Q: The target is the TetR transcriptional regulator CgmR-like C-terminal domain-containing protein from an unclassified Micromonospora.

Target sequence: MYHFRTKEALMVALVDEVVDGWERELTGRLHVPLSEAPQDRLRSYLDWSLSGTFDVADLVMLTDPRLRDRLTARWAERLGPWLEIPDALPSAMRGRLTSVRLIADGAWFADATGTFPLSPDERARVREVADRLLGH

Starting binder: MSRKRITARLREIAEAAVRYARGDLSGDELFELVEEVLRENSDRETTRVIVKFVIDPEYAEEFVRRHRRR

The two are predicted to dock like this:
């Protein structure tokens, strides 16, 4: 009982530390205001997600099934400013940006889990597809 | 921070994480040590190693084994 309560606090702190690292990487890749540039910030996310530097530590929010809802909610809350797609955008644009986010999430997740990890050639091909979705 | 200092701090956390996994250390005690070390060095590699100590007791045990005997 007592250990479960302190485990939750520890795990939340670990999620925050991992996300702090993600935010530093994303910030270093973005050169325009975050709130004004959904395409640019999702491009930063894609570039980060394709970096190949992920491992099991980046899955910290999924590691305890009793805490999963709390920890994933915290992760999503912290990354929301980077990943949310404004409802006001045209429907076709929202679809393209959602697709880029899904591609990015699949890429880092595959690397982090070791399931179908991307080769350098596959990263290049995925980037080309995602770039076209972003209108490049 | 020097490589020797950060390695020693990581060894402290790995040992603490092993005791935590065995029920021999409280989460508060582990949390205080983790926070202290991260204030000293919060780069991504250090953070990821610490996370692995907590979520994977075998990883922590291996680290202790490899660095205690040195």
């Amino acid at each position: 009982m007592y250990h479960f309560r302190t485990k939750e606090a520890l795990m939340v702190a670990l999620v925050d530390e991992v996300v702090d690292g993600w935010e530093r990487e994303l910030t270093g890749r973005l050169h325009v205001p975050l709130s004004e540039a959904p395409q640019d910030r999702l491009r930063s996310y894609l570039d980060w997600s394709l970096s190949g530097t992920f491992d099991v530590a980046d899955l910290v929010m999924l590691t305890d099934p009793r805490l999963r809802d709390r920890l994933t909610a915290r992760w999503a809350e912290r990354l929301g400013p980077w990943l949310e797609i404004p409802d006001a955008l045209p429907s076709a644009m929202r679809g393209r940006l959602t697709s880029v986010r899904l591609i990015a999430d699949g890429a880092w997740f595959a690397d982090a889990t070791g399931t179908f990890p991307l080769s350098p050639d596959e990263r290049a091909r995925v980037r080309e597809v995602a770039d076209r979705l972003l209108g490049h | 921070m020097s490589r020797k200092r950060i390695t020693a701090r990581l060894r402290e956390i790995a040992e603490a994480a092993v005791r935590y996994a065995r029920g021999d250390l409280s989460g508060d005690e582990l949390f205080e040590l983790v926070e202290e070390v991260l204030r000293e060095n919060s780069d991504r590699e250090t953070t990821r190693v610490i996370v692995k100590f907590v979520i994977d007791p075998e990883y922590a045990e291996e680290f202790v084994r490899r660095h205690r005997r040195r």

A: All structures and outcomes here are computed predictions, with no confirmation by experiment.

Q: Does L38M make this binder a weaker binder of the target?

A: No, predicted binding is about the same. In the binder's second helix, methionine rests against target E17 as leucine does, a similarly sized hydrophobic substitute. Binder T47 loses contact with target V18 at no evident cost. The starting design remains the running best.

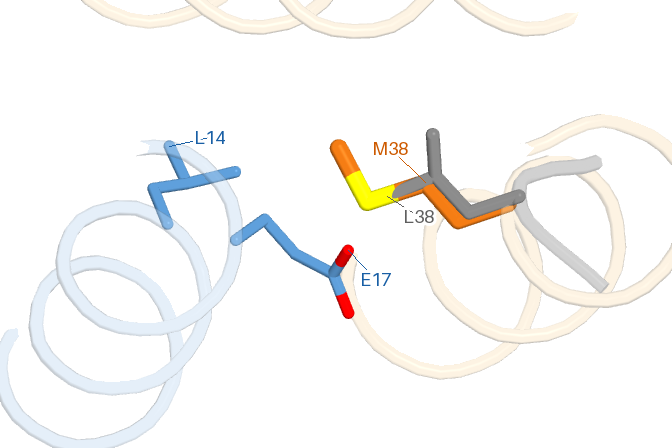
L38M beside target L14 and E17, with the old side chain gray, the new one orange and target residues blue. Only one of the repeated predictions is pictured each time, with dashes for its possible hydrogen bonds; only those that persist from model to model count as bonds in the text.

Q: With Y20V, does the binder become less sticky toward the target?

A: No, it is predicted to be about equally sticky. This first-helix tyrosine only grazes target K7, and the shorter valine makes no lasting contact, so there seems little to lose. Y20 stays.

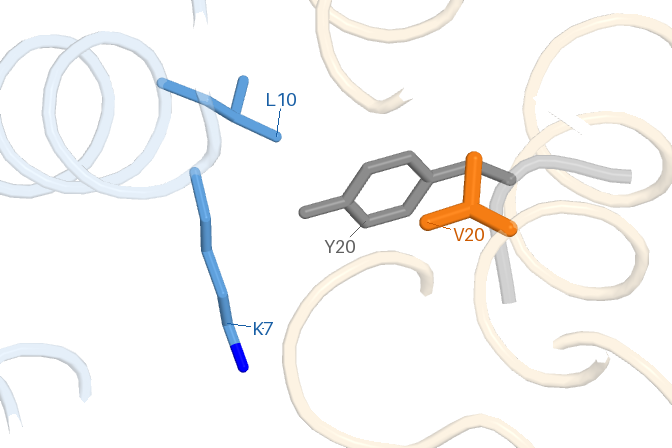
Y20V with target K7 and L10.

Q: Is S26A/V51T/V54G likely to make the binder stickier?

A: No, likely less sticky, so the candidate is dropped. Loop position 26 stays off the target either way. In the third helix, T51 keeps valine's contacts with target A57 and V60 but loses L14, which G54 also gives up. Binder D28, L30 and S42 lose contacts too. Thinner hydrophobic cover over L14 is a plausible cause, though no single mutation can be blamed.

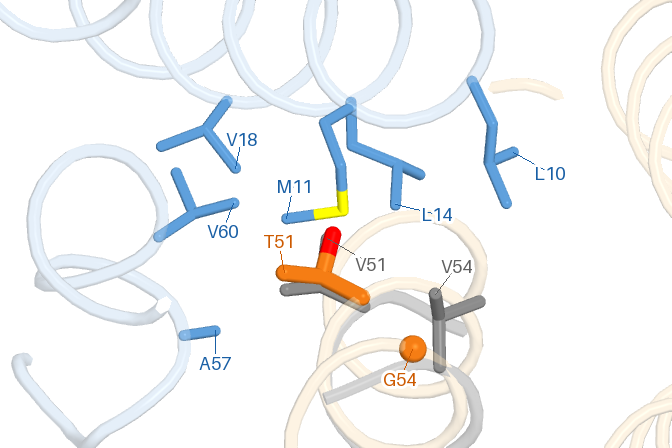
V51T/V54G with target L10, M11, L14, V18, A57 and V60.

Q: I'm deciding whether to order D28S. Does it bind better or worse than the running best?

A: Neither, the prediction is about the same. Early in the second helix, aspartate hydrogen-bonds to target Y2 and touches T6. Serine instead lies against target R5 and hydrogen-bonds to its backbone, apparently an even trade. D28 stays.

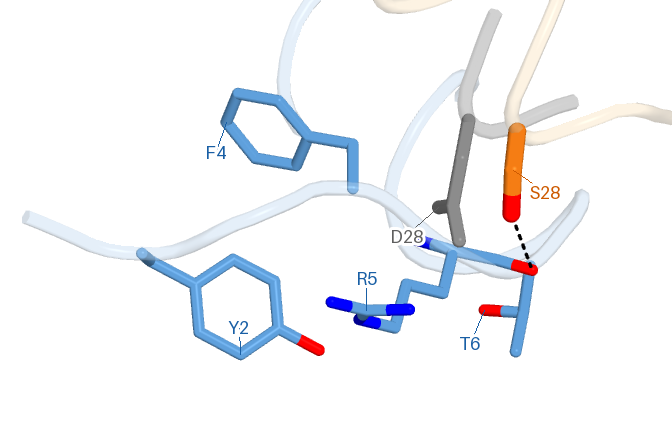
D28S with target Y2, F4, R5 and T6.

Q: Does K52L show enhanced affinity over the running best?

A: No, predicted affinity is diminished. This third-helix lysine forms a salt bridge with target D55 and leans on V56. Leucine only brushes V56 and A57 and has no charge to offer the aspartate, which probably explains the drop. K52 stays.

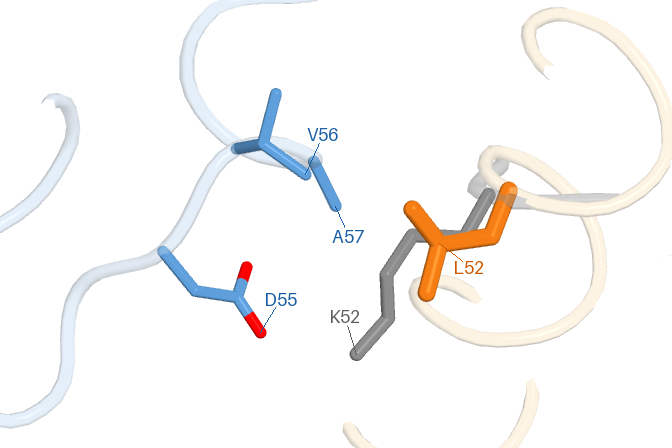
K52L with target D55, V56 and A57.

Q: I need a binder at least as good as the running best. Does I55M clear that bar?

A: Yes, it roughly matches it in the predictions. At this third-helix position, both side chains sit against target V56 and T63, so either hydrophobic shape seems to serve. With no gain, I55 stays.

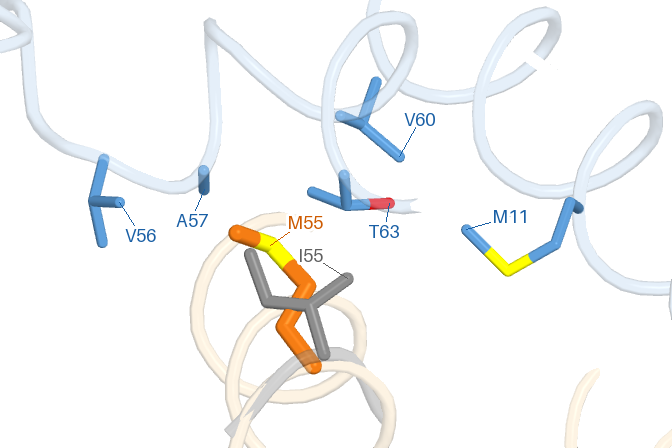
I55M with target M11, V56, A57, V60 and T63.

Q: Does K52S weaken binding?

A: Yes, predicted binding is weaker. Short, neutral serine gives up the salt bridge to target D55 and hardly reaches V56 and A57. Binder R44 also loses its hydrogen bond to the target's T53 backbone, and binder T47 slips off V18. Polarity alone seems no substitute for lysine, which stays.

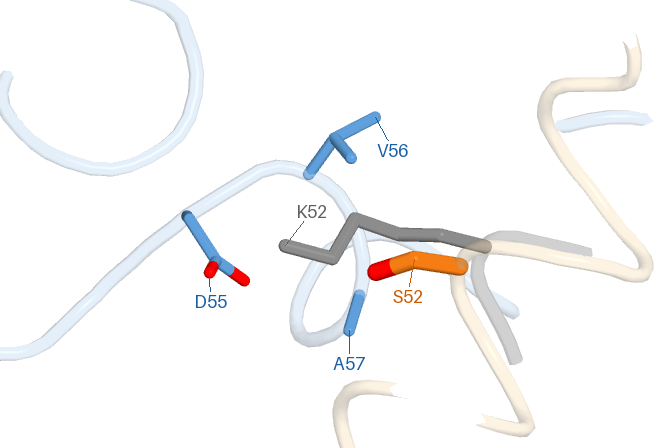
K52S with target D55, V56 and A57.

Q: With I50R, does the binder become less sticky?

A: Yes, less sticky in the predictions. The third-helix isoleucine only skims target L14, while arginine gains a salt bridge with target E17. Binder T47 loses V18, but that also happens harmlessly with L38M, so the contacts don't explain the drop. I50 stays.

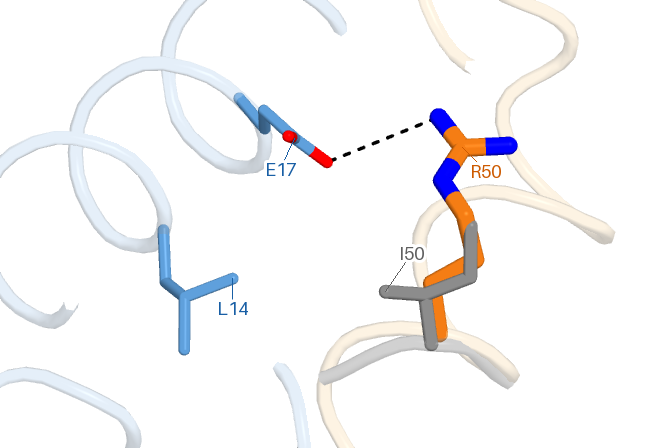
I50R with target L14 and E17.

Q: Is L25Y/R44S/K52F likely to make it stickier?

A: No, likely less sticky, and none of these is kept. Loop position 25 has no regular contact before or after. In the third helix, R44 lies against target W48, hydrogen-bonds to the T53 backbone and pairs with D58; serine does none of this. F52 touches target D55, V56 and A57 but forms no salt bridge. Binder S42 and R48 also lose hydrogen bonds. Removing positive charge opposite an acidic patch probably hurts, though the mutations' shares can't be separated.

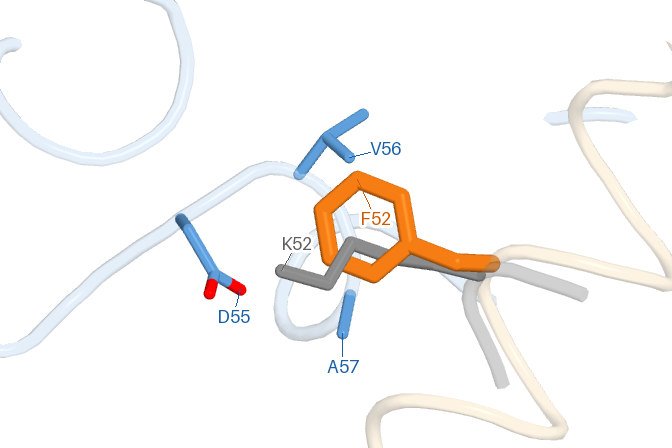
K52F with target D55, V56 and A57.

Q: Suppose I order K52Q. Does it bind better or worse than the running best?

A: Worse; predicted binding drops. Glutamine hydrogen-bonds to target D55 and lies against V56 and A57, yet a neutral hydrogen bond apparently cannot replace the salt bridge. K52 stays.

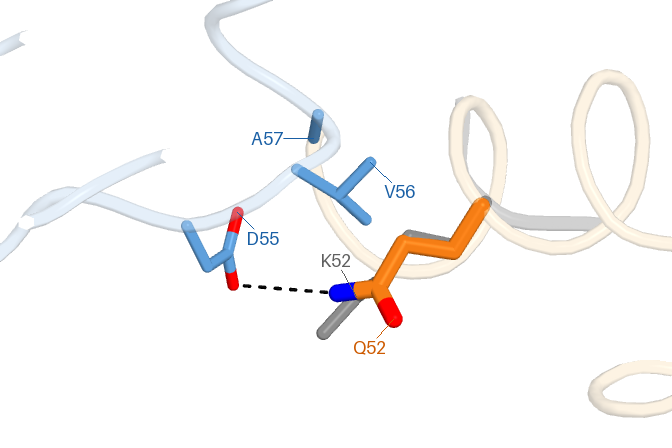
K52Q with target D55, V56 and A57.

Q: Does V51E show enhanced affinity?

A: No, predicted affinity is greatly diminished. Valine nestles among target L14, A57 and V60. With glutamate there is no reliable bound structure, so new contacts can't be described. Burying a charge in that hydrophobic patch would be costly, a likely explanation. V51 stays.

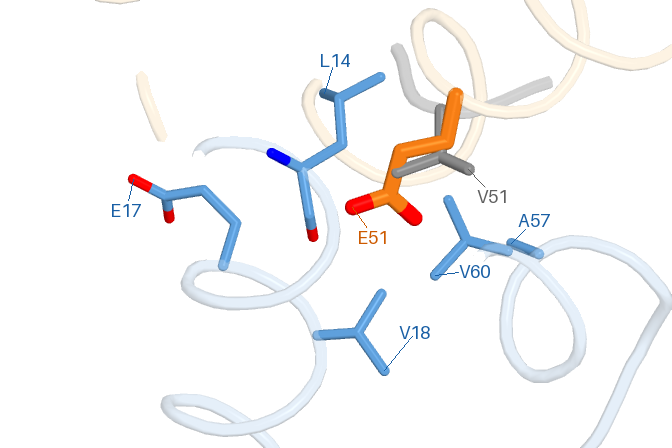
V51E with target L14, E17, V18, A57 and V60.

Q: Is K52E at least as good as the running best?

A: No, it is predicted to fall short. Glutamate keeps contact with target V56 but puts a negative charge beside D55, presumably turning attraction into repulsion. Binder R48 gains some contact with D55, evidently too little to compensate. K52 stays.

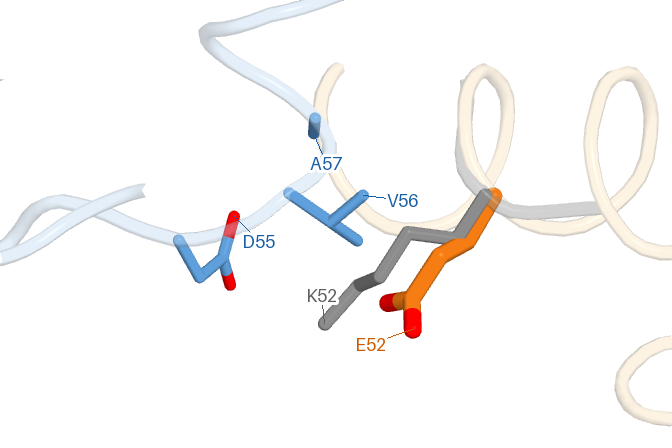
K52E with target D55, V56 and A57.

Q: Does K52Y make this a weaker binder?

A: Yes, weaker as modelled. Tyrosine hydrogen-bonds to target D55 and rests against it and V56. Like every replacement tried here, it lacks lysine's positive charge, which suggests that the charge is what counts. K52 stays.

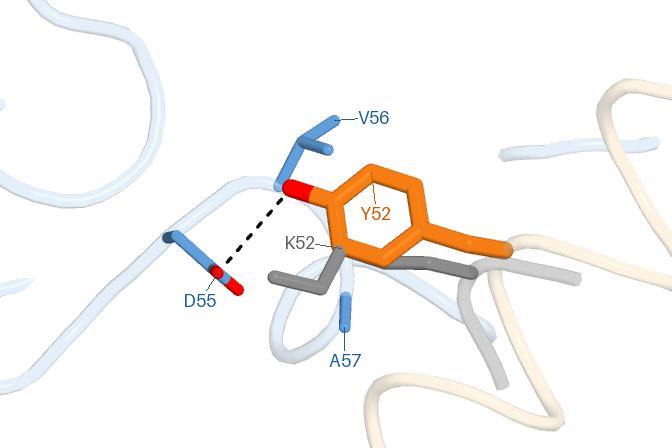
K52Y with target D55, V56 and A57.

Q: With V51Q, does the binder become less sticky?

A: Yes, it is predicted to be far less sticky, again without a trustworthy bound arrangement. Glutamine is neutral, so charge alone cannot explain both this and V51E. The patch formed by target L14, A57 and V60 seems to reject longer, polar side chains. V51 stays.

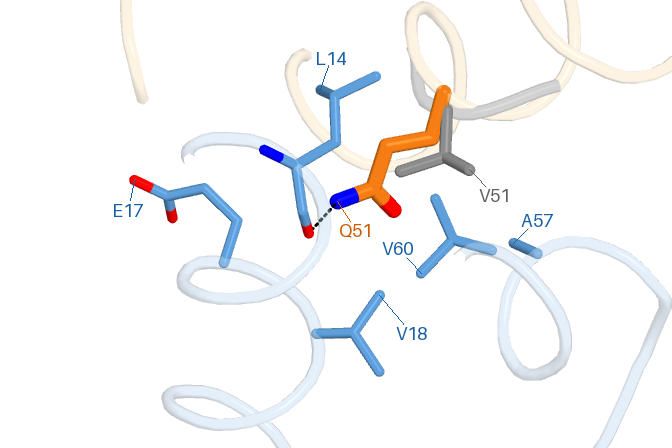
V51Q with target L14, E17, V18, A57 and V60.

Q: Is F31E likely to make the binder stickier?

A: Yes, likely stickier. In the second helix, phenylalanine lies against target L10 and A13, while glutamate keeps only L10. Binder R44 gains a further hydrogen bond to target T53, but the contacts don't clearly explain why giving up an aromatic ring helps. This candidate becomes the running best.

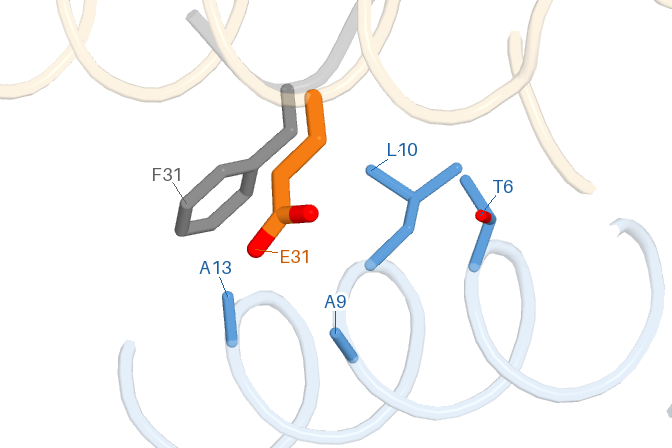
F31E with target T6, A9, L10 and A13.

Q: I'm considering ordering L38F on top of that. Does it bind better or worse?

A: Better; predicted binding improves. Phenylalanine keeps leucine's contact with target E17 and also reaches L14. Binder E35 now touches target A13 and binder R48 sits closer against D55, while R44 loses its extra hydrogen bond. The ring probably covers hydrophobic surface that leucine and methionine miss. The running best now carries F31E/L38F.

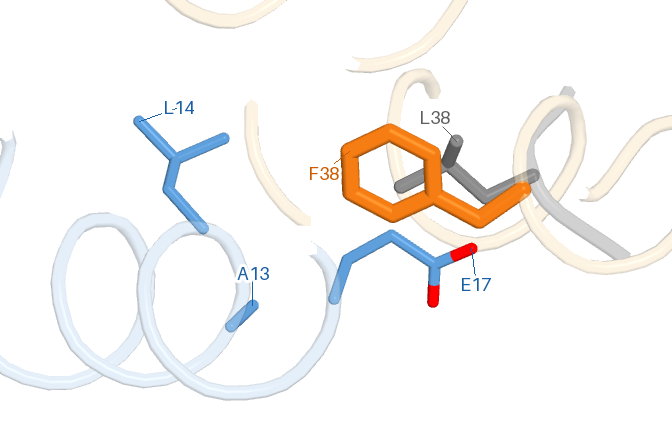
L38F with target A13, L14 and E17.

Q: Does P57E show enhanced affinity over the running best?

A: No, predicted affinity is comparable. This position in the binder's fourth helix makes no lasting target contact with either side chain, which fits the lack of effect. P57 stays.

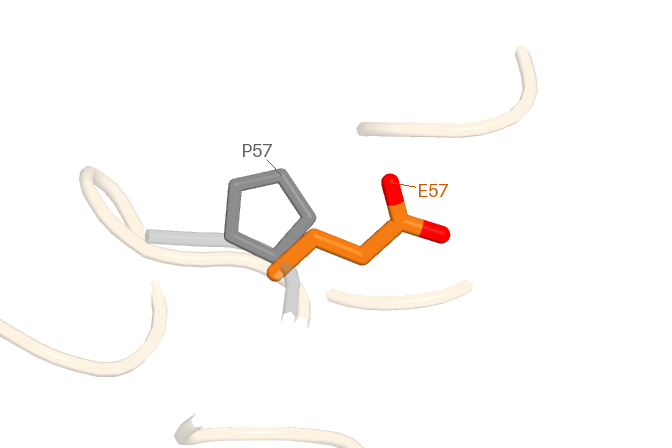
P57E, with no target residue close enough to be drawn.

Q: Does A21H/G27A/E35R at least equal the running best?

A: Yes, and it is predicted to surpass it. Position 21, in the first helix, stays off the target. In the second helix, G27 only grazes target T6 and L10, whereas alanine settles against T6, and R35 touches target A13 as glutamate does. Alanine's added methyl and its preference for helices may help, but no mutation is tested alone. All three carry forward.

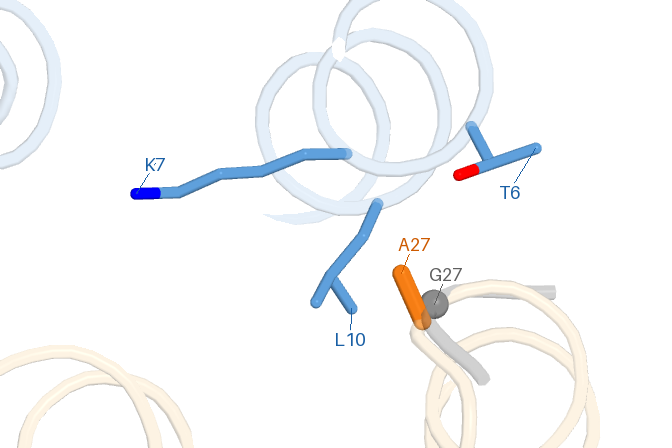
G27A with target T6, K7 and L10.

Q: Which design is best overall?

A: That last candidate, carrying A21H/G27A/F31E/E35R/L38F. It has a confidently modelled interface and is predicted to bind far better than the start.

Final binder: MSRKRITARLREIAEAAVRYHRGDLSADELEELVREVFRENSDRETTRVIVKFVIDPEYAEEFVRRHRRR

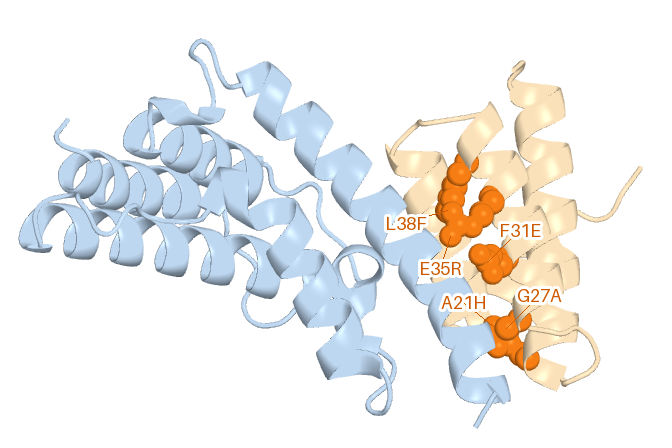
The whole final complex, with the target pale blue, the binder pale orange and side chains that differ from the start as orange spheres.

Q: What does this target want from a binder?

A: The predictions favor hydrophobic cover around target L10 and L14, alongside positive charge facing D55 and D58. Binder position 51 favors compact, nonpolar valine against target L14, A57 and V60. Binder V54 and L30 extend that cover, and position 38 does best with an aromatic ring reaching target L14 and E17. Position 55 accepts isoleucine or methionine.

On the charged side, binder position 52 favors lysine opposite target D55 over every replacement tried. Binder R44 and R48 pair with target D58 and D55 and hydrogen-bond to the T53 backbone, although neither is tested alone. In the second helix, glutamate is favored over phenylalanine at 31, while A27 and R35 have support only together with H21.

The predictions argue most strongly against long polar or charged side chains at 51. They also disfavor removing the positive charge at 52, and placing arginine at 50 despite the salt bridge it makes.